Side-chain changes in a minibinder against RraB

The target is the ribonuclease E inhibitor RraB from Campylobacter curvus, and the sequence used here may represent just one domain of the protein.

Target sequence: MQNFKVLRNLADNGDNASLPRDVDHFIDFDSEKDMENFGQKIEQIGYKILSKQSPREDLKKFSINIMRNQNLENIDEDTWELINLAKDFNGVYDGWGCPIAK

The binder is a 63-residue miniprotein with this starting sequence: LNYVPYSPRLDKYIEKVAKENGVSVEQAKKDVEDILIELGLEMPSLEQYFEAADIVKEIYRNQ

In silico complex, binder last:
């Protein structure tokens, strides 16, 4: 996980990591059922599901995009938690994205 | 663009597009962002990033 590179890029563009913004997280699954089950769990803990996608030719996995309004001060902890939760549902965490907050 | 994605899957796809067409990865990333800007997308979804990369791939193929 290369969160420090993303945080540096954001800061170079004027981002203030202490400010809340909508942070998206991306998770991939081999099974549509596992993706749906992950989605139910993630909503219970406060995330919003933004989209679900069928496999692309370049990656033969189902993908889910989830979002929570948060600052970036605990992003390492947040990503670690999501990596482990994804594993519980046989999924793979594929990173995150957000707007610049100034 | 007012959005910064970090997706290893997207990065690998853009790298593949760049390599297949003899373009640097940095140039391919810039071209993807330029497509998103041209489409008026301030806050693109990950799917829209993949779609922009598909468009860039087609542009390179027609050069």
């Amino acid at each position: 996980m290369q969160n420090f590179k993303v945080l540096r890029n954001l800061a170079d563009n004027g981002d203030n990591a202490s400010l809340p913004r909508d942070v998206d997280h991306f998770i991939d699954f081999d099974s549509e059922k596992d993706m749906e089950n992950f989605g139910q769990k993630i909503e219970q803990i406060g995330y919003k599901i933004l989209s679900k996608q069928s496999p692309r030719e370049d990656l033969k996995k189902f993908s889910i995009n989830i979002m929570r309004n948060q600052n970036l001060e605990n992003i390492d902890e947040d990503t670690w938690e999501l990596i482990n939760l994804a594993k519980d549902f046989n999924g793979v965490y594929d990173g995150w994205g957000c707007p610049i907050a100034k | 663009l007012n959005y910064v994605p970090y997706s290893p899957r997207l990065d690998k796809y853009i790298e593949k597009v760049a390599k297949e067409n003899g373009v640097s990865v940095e140039q391919a990333k810039k071209d993807v962002e330029d497509i998103l800007i041209e489409l008026g997308l301030e806050m693109p979804s990950l799917e829209q990033y993949f779609e922009a990369a598909d468009i860039v791939k087609e542009i390179y193929r027609n050069q």

The site on the target includes a sheet face bearing D24, F26, D28, S51, Q53 and S63, a loop carrying R56, D58 and L59, a strand running from D94 to P99, and part of the N-terminal helix. The binder lays a short strand alongside the target's, with its V4 and Y6 making backbone hydrogen bonds to target C98 and W96. Its first and third helices supply most of the other contacts.

All structures and binding outcomes described here come from computation, and none has been measured. Each mutant carries one change and is compared with the reference, meaning the best design so far, which is initially the starting design.

The first mutant changes E to Q at position 47, in the binder's third helix. The glutamate hydrogen-bonds to target S51 and Q53 and also lies against Q53. The change is predicted to be harmless but brings no clear gain, so the reference stays. Glutamine keeps both interactions with Q53 and loses the bond to S51. A neutral polar group of similar shape apparently serves about as well as the charged one.

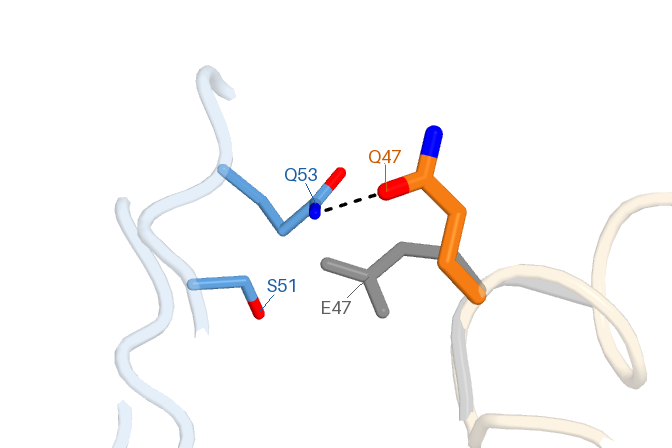
E to Q at binder position 47, with the old side chain in gray, the new one in orange, and target S51 and Q53 in blue. These views use one predicted model apiece and draw its polar contacts as dashes; the text follows the consensus of the predictions, so the two can differ.

One residue earlier in the helix, binder L46 rests on the aromatic ring of target F26. A mutant with L to Q at position 46 scores below the reference, and no reliable bound arrangement emerges for it. A polar amide is probably a poor substitute for hydrocarbon against a phenyl ring.

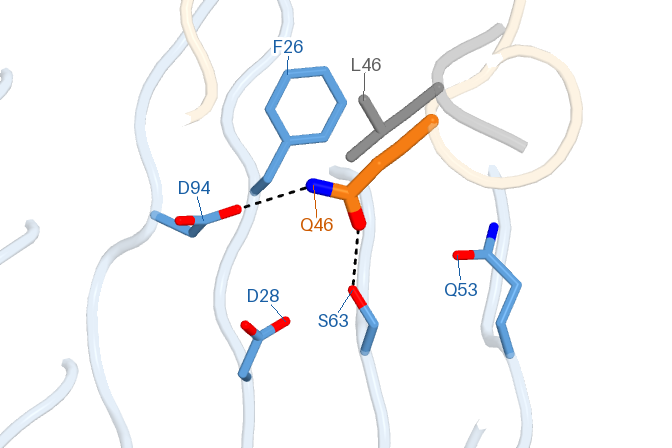
L to Q at binder position 46, shown with target F26, D28, Q53, S63 and D94.

Changing L to W at position 46 offers target F26 a large aromatic partner in place of the leucine. Predicted affinity is lower, and the placement of the binder is again uncertain. Hydrophobic character alone does not seem to be enough, perhaps because the indole is too bulky for the space.

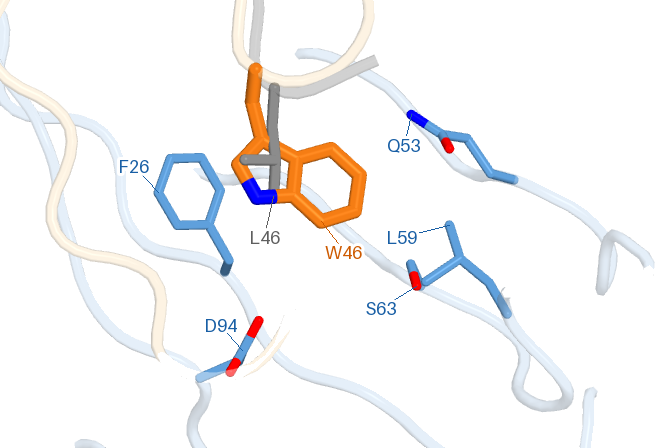
L to W at binder position 46, shown with target F26, Q53, L59, S63 and D94.

The next mutant changes R to I at position 9, in the binder's first helix. The arginine forms salt bridges with target D28 and D94, touches L59 and sits near the like-charged R56, while its backbone hydrogen-bonds to D94. This change is predicted to diminish binding. Isoleucine keeps the backbone bond and rests against D94, but cannot form salt bridges. Their loss likely outweighs any relief from removing a positive charge near target R56.

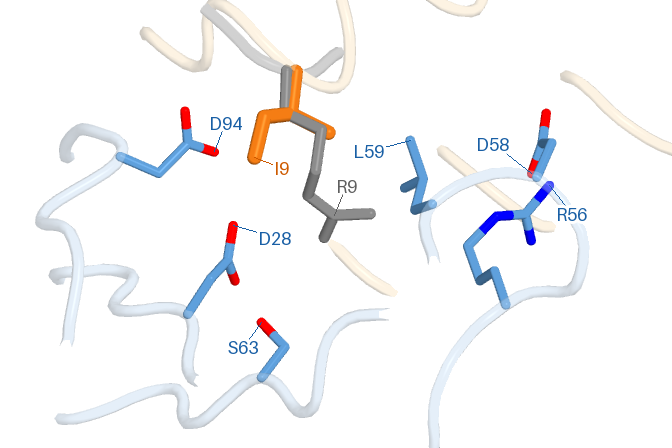
R to I at binder position 9, shown with target D28, R56, D58, L59, S63 and D94.

Another mutant changes L to I at position 46, replacing the leucine on target F26 with its isomer. It scores far above the reference and takes its place, so later mutants are built on I46. The isoleucine still contacts F26, while binder R9 trades its salt bridge with target D94 for one with D58. The contacts alone do not explain so large a gain. Possibly a side chain that branches closer to the backbone fits the ring more snugly and seats the helix better.

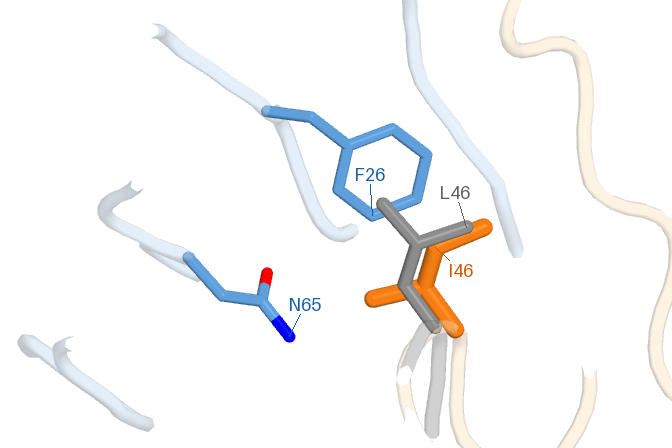
L to I at binder position 46, shown with target F26 and N65.

In the binder's strand, Y6 leans on target V6 and pairs through its backbone with target W96. With Y to R at position 6, predicted affinity is much lower. Arginine retains both contacts, so no missing partner accounts for the drop. A flat aromatic ring may simply cover this nonpolar patch better than a flexible, charged chain does.

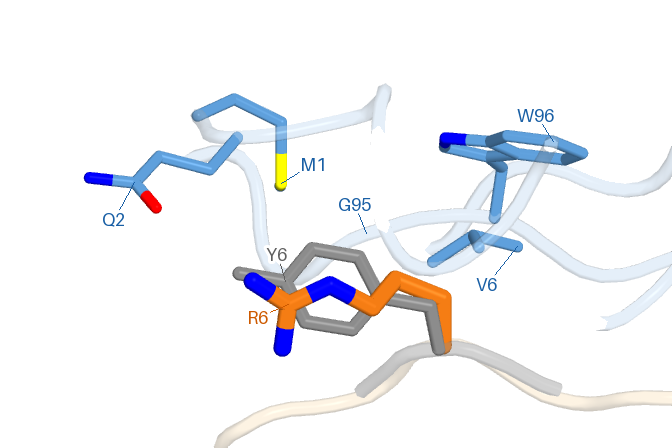
Y to R at binder position 6, shown with target M1, Q2, V6, G95 and W96.

Binder Y13, in the first helix, lies against target D58. The change of Y to D at position 13 is predicted to be harmful. Aspartate makes no lasting contact with the target, and binder R9 switches its salt bridge from target D58 back to D94. The short acid probably gives up useful packing, and its charge is ill suited to the neighborhood of D58.

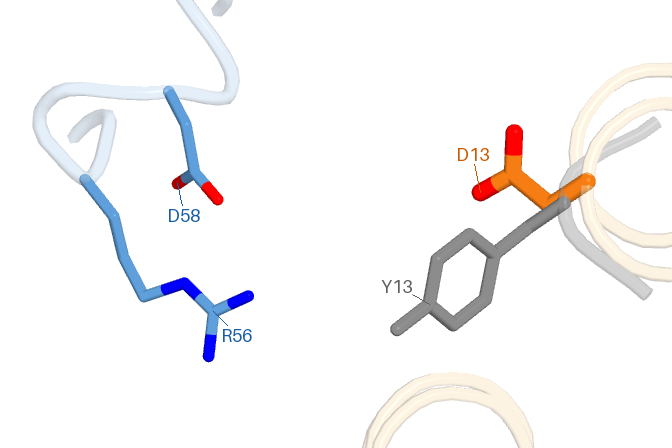
Y to D at binder position 13, shown with target R56 and D58.

The following mutant changes S to E at position 7, in the loop after the binder's strand. The serine touches target F26 and hydrogen-bonds to D94. This mutant scores far below the reference, and its binding mode cannot be modelled with confidence. A likely reason is that glutamate brings both extra bulk and a negative charge to a spot where a small hydroxyl bonds to a target carboxylate.

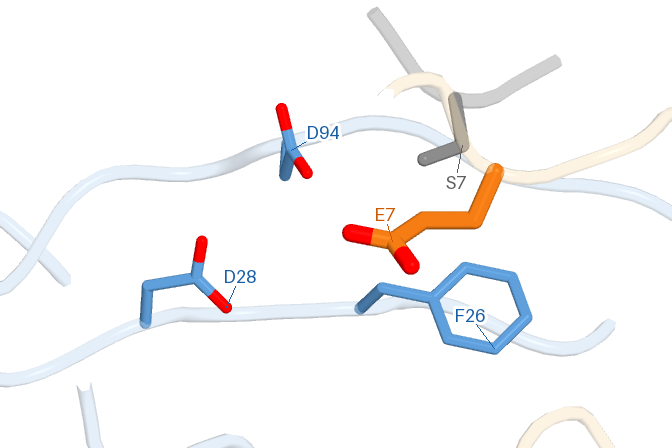
S to E at binder position 7, shown with target F26, D28 and D94.

In the binder's third helix, F50 sits against target R56. Changing F to L at position 50 is predicted to diminish binding sharply. Leucine still reaches R56, although binder S7 loses its contact with target F26. Aromatic rings can attract a guanidinium group through cation–π interactions, which leucine cannot offer, and this may be the difference here.

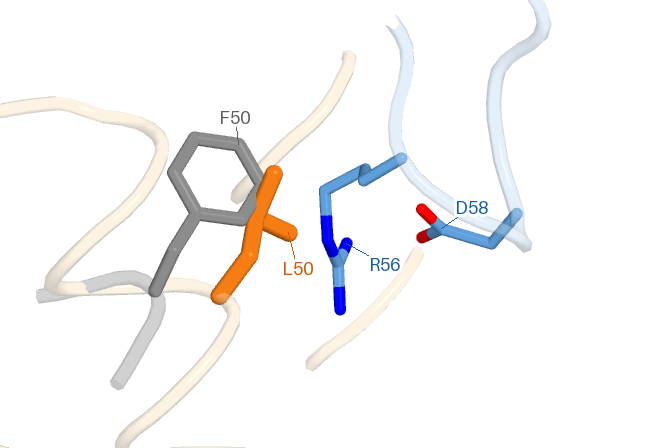
F to L at binder position 50, shown with target R56 and D58.

At the binder's N terminus, L1 has no persistent contact with the target. The mutant with L to Y at position 1 scores below the reference. Tyrosine finds no stable partner either, so the interface offers no explanation for the result.

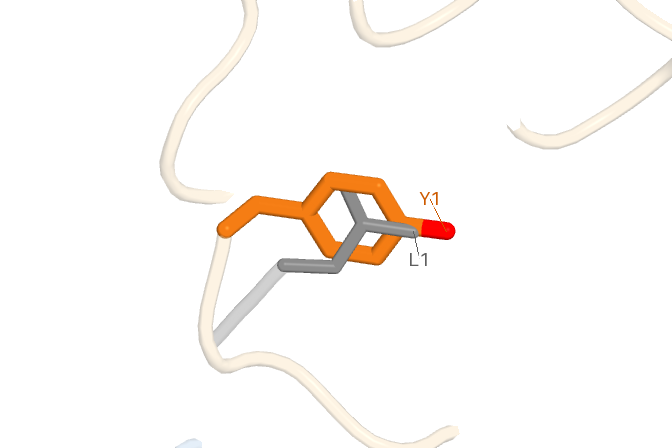
L to Y at binder position 1, with no target residue near enough to be drawn.

The next change is E to R at position 47, where the reference glutamate hydrogen-bonds to target S51 and rests on Q53. Predicted affinity is far lower. Arginine touches and hydrogen-bonds to Q53 but loses S51. Elsewhere, binder S7 leaves target F26, binder Y6 gains contact with target W96, and binder R9 moves away from target R56 and D58 toward D94. Glutamine also lacked the S51 bond and was tolerated in the starting design, so the likelier cause is that arginine's length or positive charge shifts the interface.

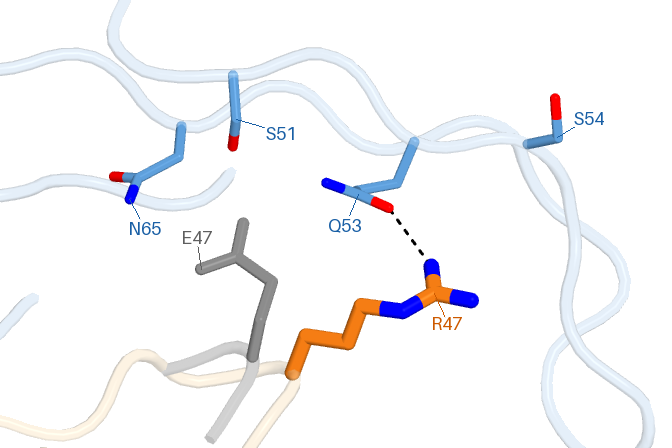
E to R at binder position 47, shown with target S51, Q53, S54 and N65.

In the current reference, binder R9 forms salt bridges with target D28 and D58, hydrogen-bonds to S63, touches L59 near R56, and keeps its backbone bond to D94. Changing R to E at position 9 reverses its charge. This is predicted to be very harmful, and no dependable complex is obtained. Repulsion from the cluster of target aspartates is the natural inference.

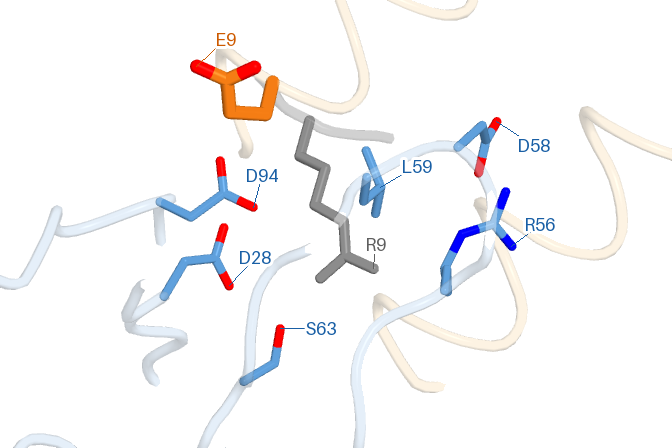
R to E at binder position 9, shown with target D28, R56, D58, L59, S63 and D94.

A further mutant changes I to M at position 46, exchanging the branched residue on target F26 for an unbranched one. It scores far below the reference. Methionine still touches F26, and binder Y6 gains contacts with target Q2 and W96, but binder S7 loses F26 and binder R9 loses its salt bridge to target D58. Taken with the glutamine, tryptophan and leucine results, this suggests that the position needs a particular compact, nonpolar shape to keep the surrounding contacts aligned.

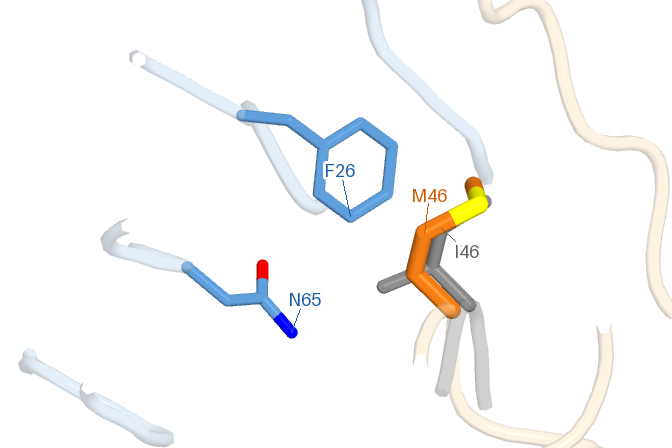
I to M at binder position 46, shown with target F26 and N65.

Binder M43 lies in the loop before the third helix and touches target P99. The change of M to E at position 43 is predicted to boost binding greatly, and this mutant becomes the reference, carrying both E43 and I46. Glutamate keeps the P99 contact. Binder Y3 gains a hydrogen bond to the backbone of target G97 and binder Y6 now lies against target Q2 and W96, while binder N2 loses its backbone bond to target I100. The glutamate has no new partner of its own, so the benefit may be indirect, through a better seating of the binder's strand.

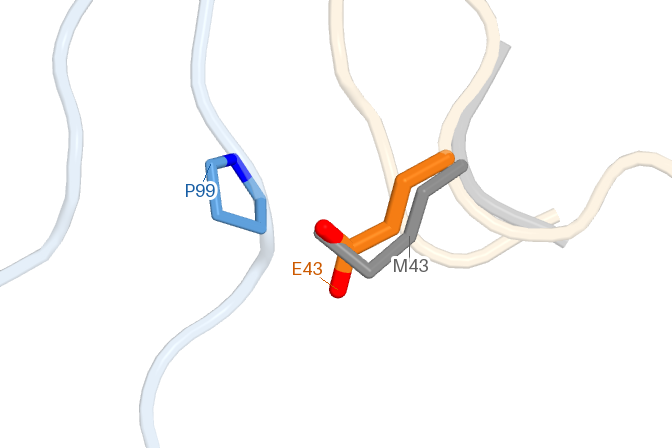
M to E at binder position 43, shown with target P99.

Changing E to K at position 43 puts the opposite charge where the glutamate touches target P99. Predicted affinity is lower. Lysine also contacts P99, but the bond from binder Y3 to target G97 disappears, and binder N2 hydrogen-bonds to the backbone of target I100. Since methionine, glutamate and lysine all reach the proline, that contact does not distinguish them. The preference for glutamate may reflect its charge or its influence on the strand.

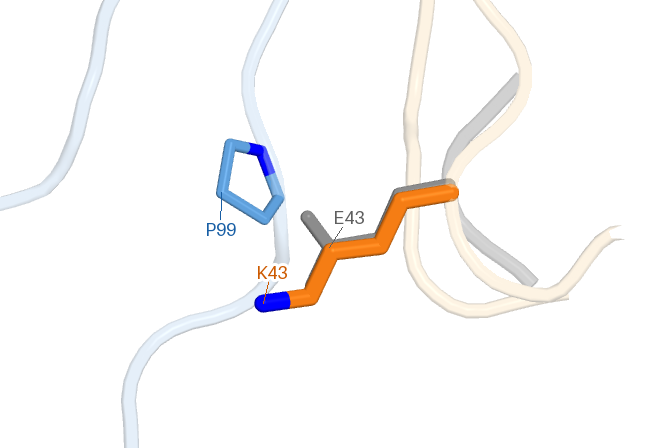
E to K at binder position 43, shown with target P99.

The next mutant changes R to S at position 9, where the arginine still links target D28, D58 and S63 and touches L59. It scores below the reference. Serine keeps the backbone bond to target D94 and adds a side-chain hydrogen bond to it. Binder Y6 trades contact with target Q2 for G95, and binder E43 loses target P99. One short-range hydrogen bond apparently cannot replace the arginine's network of salt bridges.

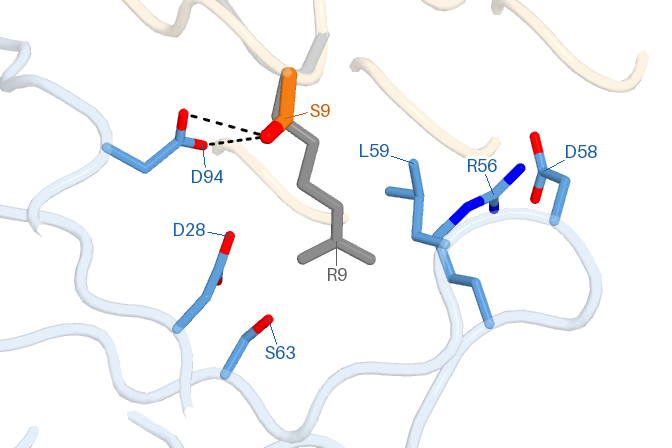
R to S at binder position 9, shown with target D28, R56, D58, L59, S63 and D94.

The change of R to E at position 9 is also made in the reference containing E43, again replacing the arginine that bridges target D28 and D58. It is predicted to be harmful, though by a smaller margin than before. This time a complex can be modelled, in which glutamate touches target L59 and D94 and keeps the backbone bond, but has no salt bridges and sits close to the negative charge of D94. E43 may help hold the binder in place, yet the preference for arginine remains.

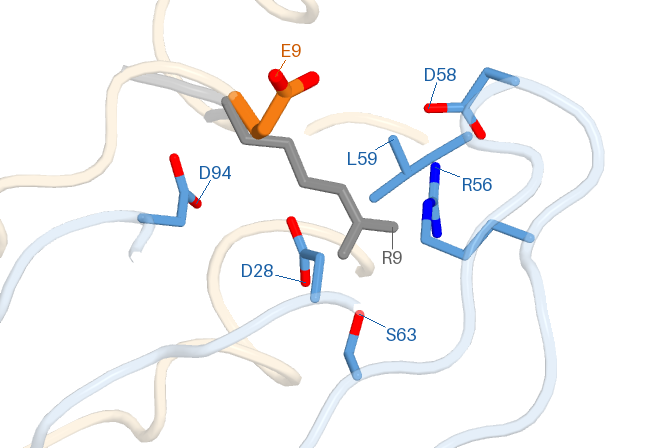
R to E at binder position 9 in the design containing E43, shown with target D28, R56, D58, L59, S63 and D94.

The best design overall combines L to I at position 46 with M to E at position 43. It scores far above the starting design, and its interface is predicted with confidence.

Final sequence: LNYVPYSPRLDKYIEKVAKENGVSVEQAKKDVEDILIELGLEEPSIEQYFEAADIVKEIYRNQ

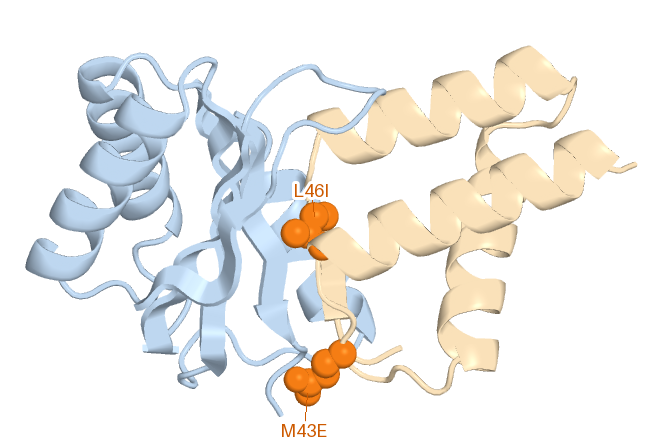
The whole final complex, with the target in pale blue, the binder in pale orange, and the side chains that differ from the start as orange spheres.

For this target, the predictions favor a binder that pairs a strand with target W96 and C98 and closely matches the neighboring side chains. Target F26 is best served by isoleucine at binder position 46, with a small hydroxyl at position 7 also reaching target D94. The acidic patch of target D28 and D58 favors arginine at position 9. Aromatic residues are preferred at binder positions 6, 13 and 50, against target V6 and W96, D58, and R56 respectively. Glutamate is the best residue tried at position 43, beside target P99, and glutamate or glutamine suits position 47, by target Q53. Binder Y3, V4, P8 and D54 also contribute contacts, including a salt bridge from D54 to target R56, but these positions remain untested.

The predictions argue against acids at binder positions 7, 9 and 13, which face target aspartates, and against the basic residues tried at positions 6, 43 and 47. They also disfavor isoleucine or serine at position 9, leucine at position 50, tyrosine at position 1, and polar, bulky or unbranched side chains at position 46.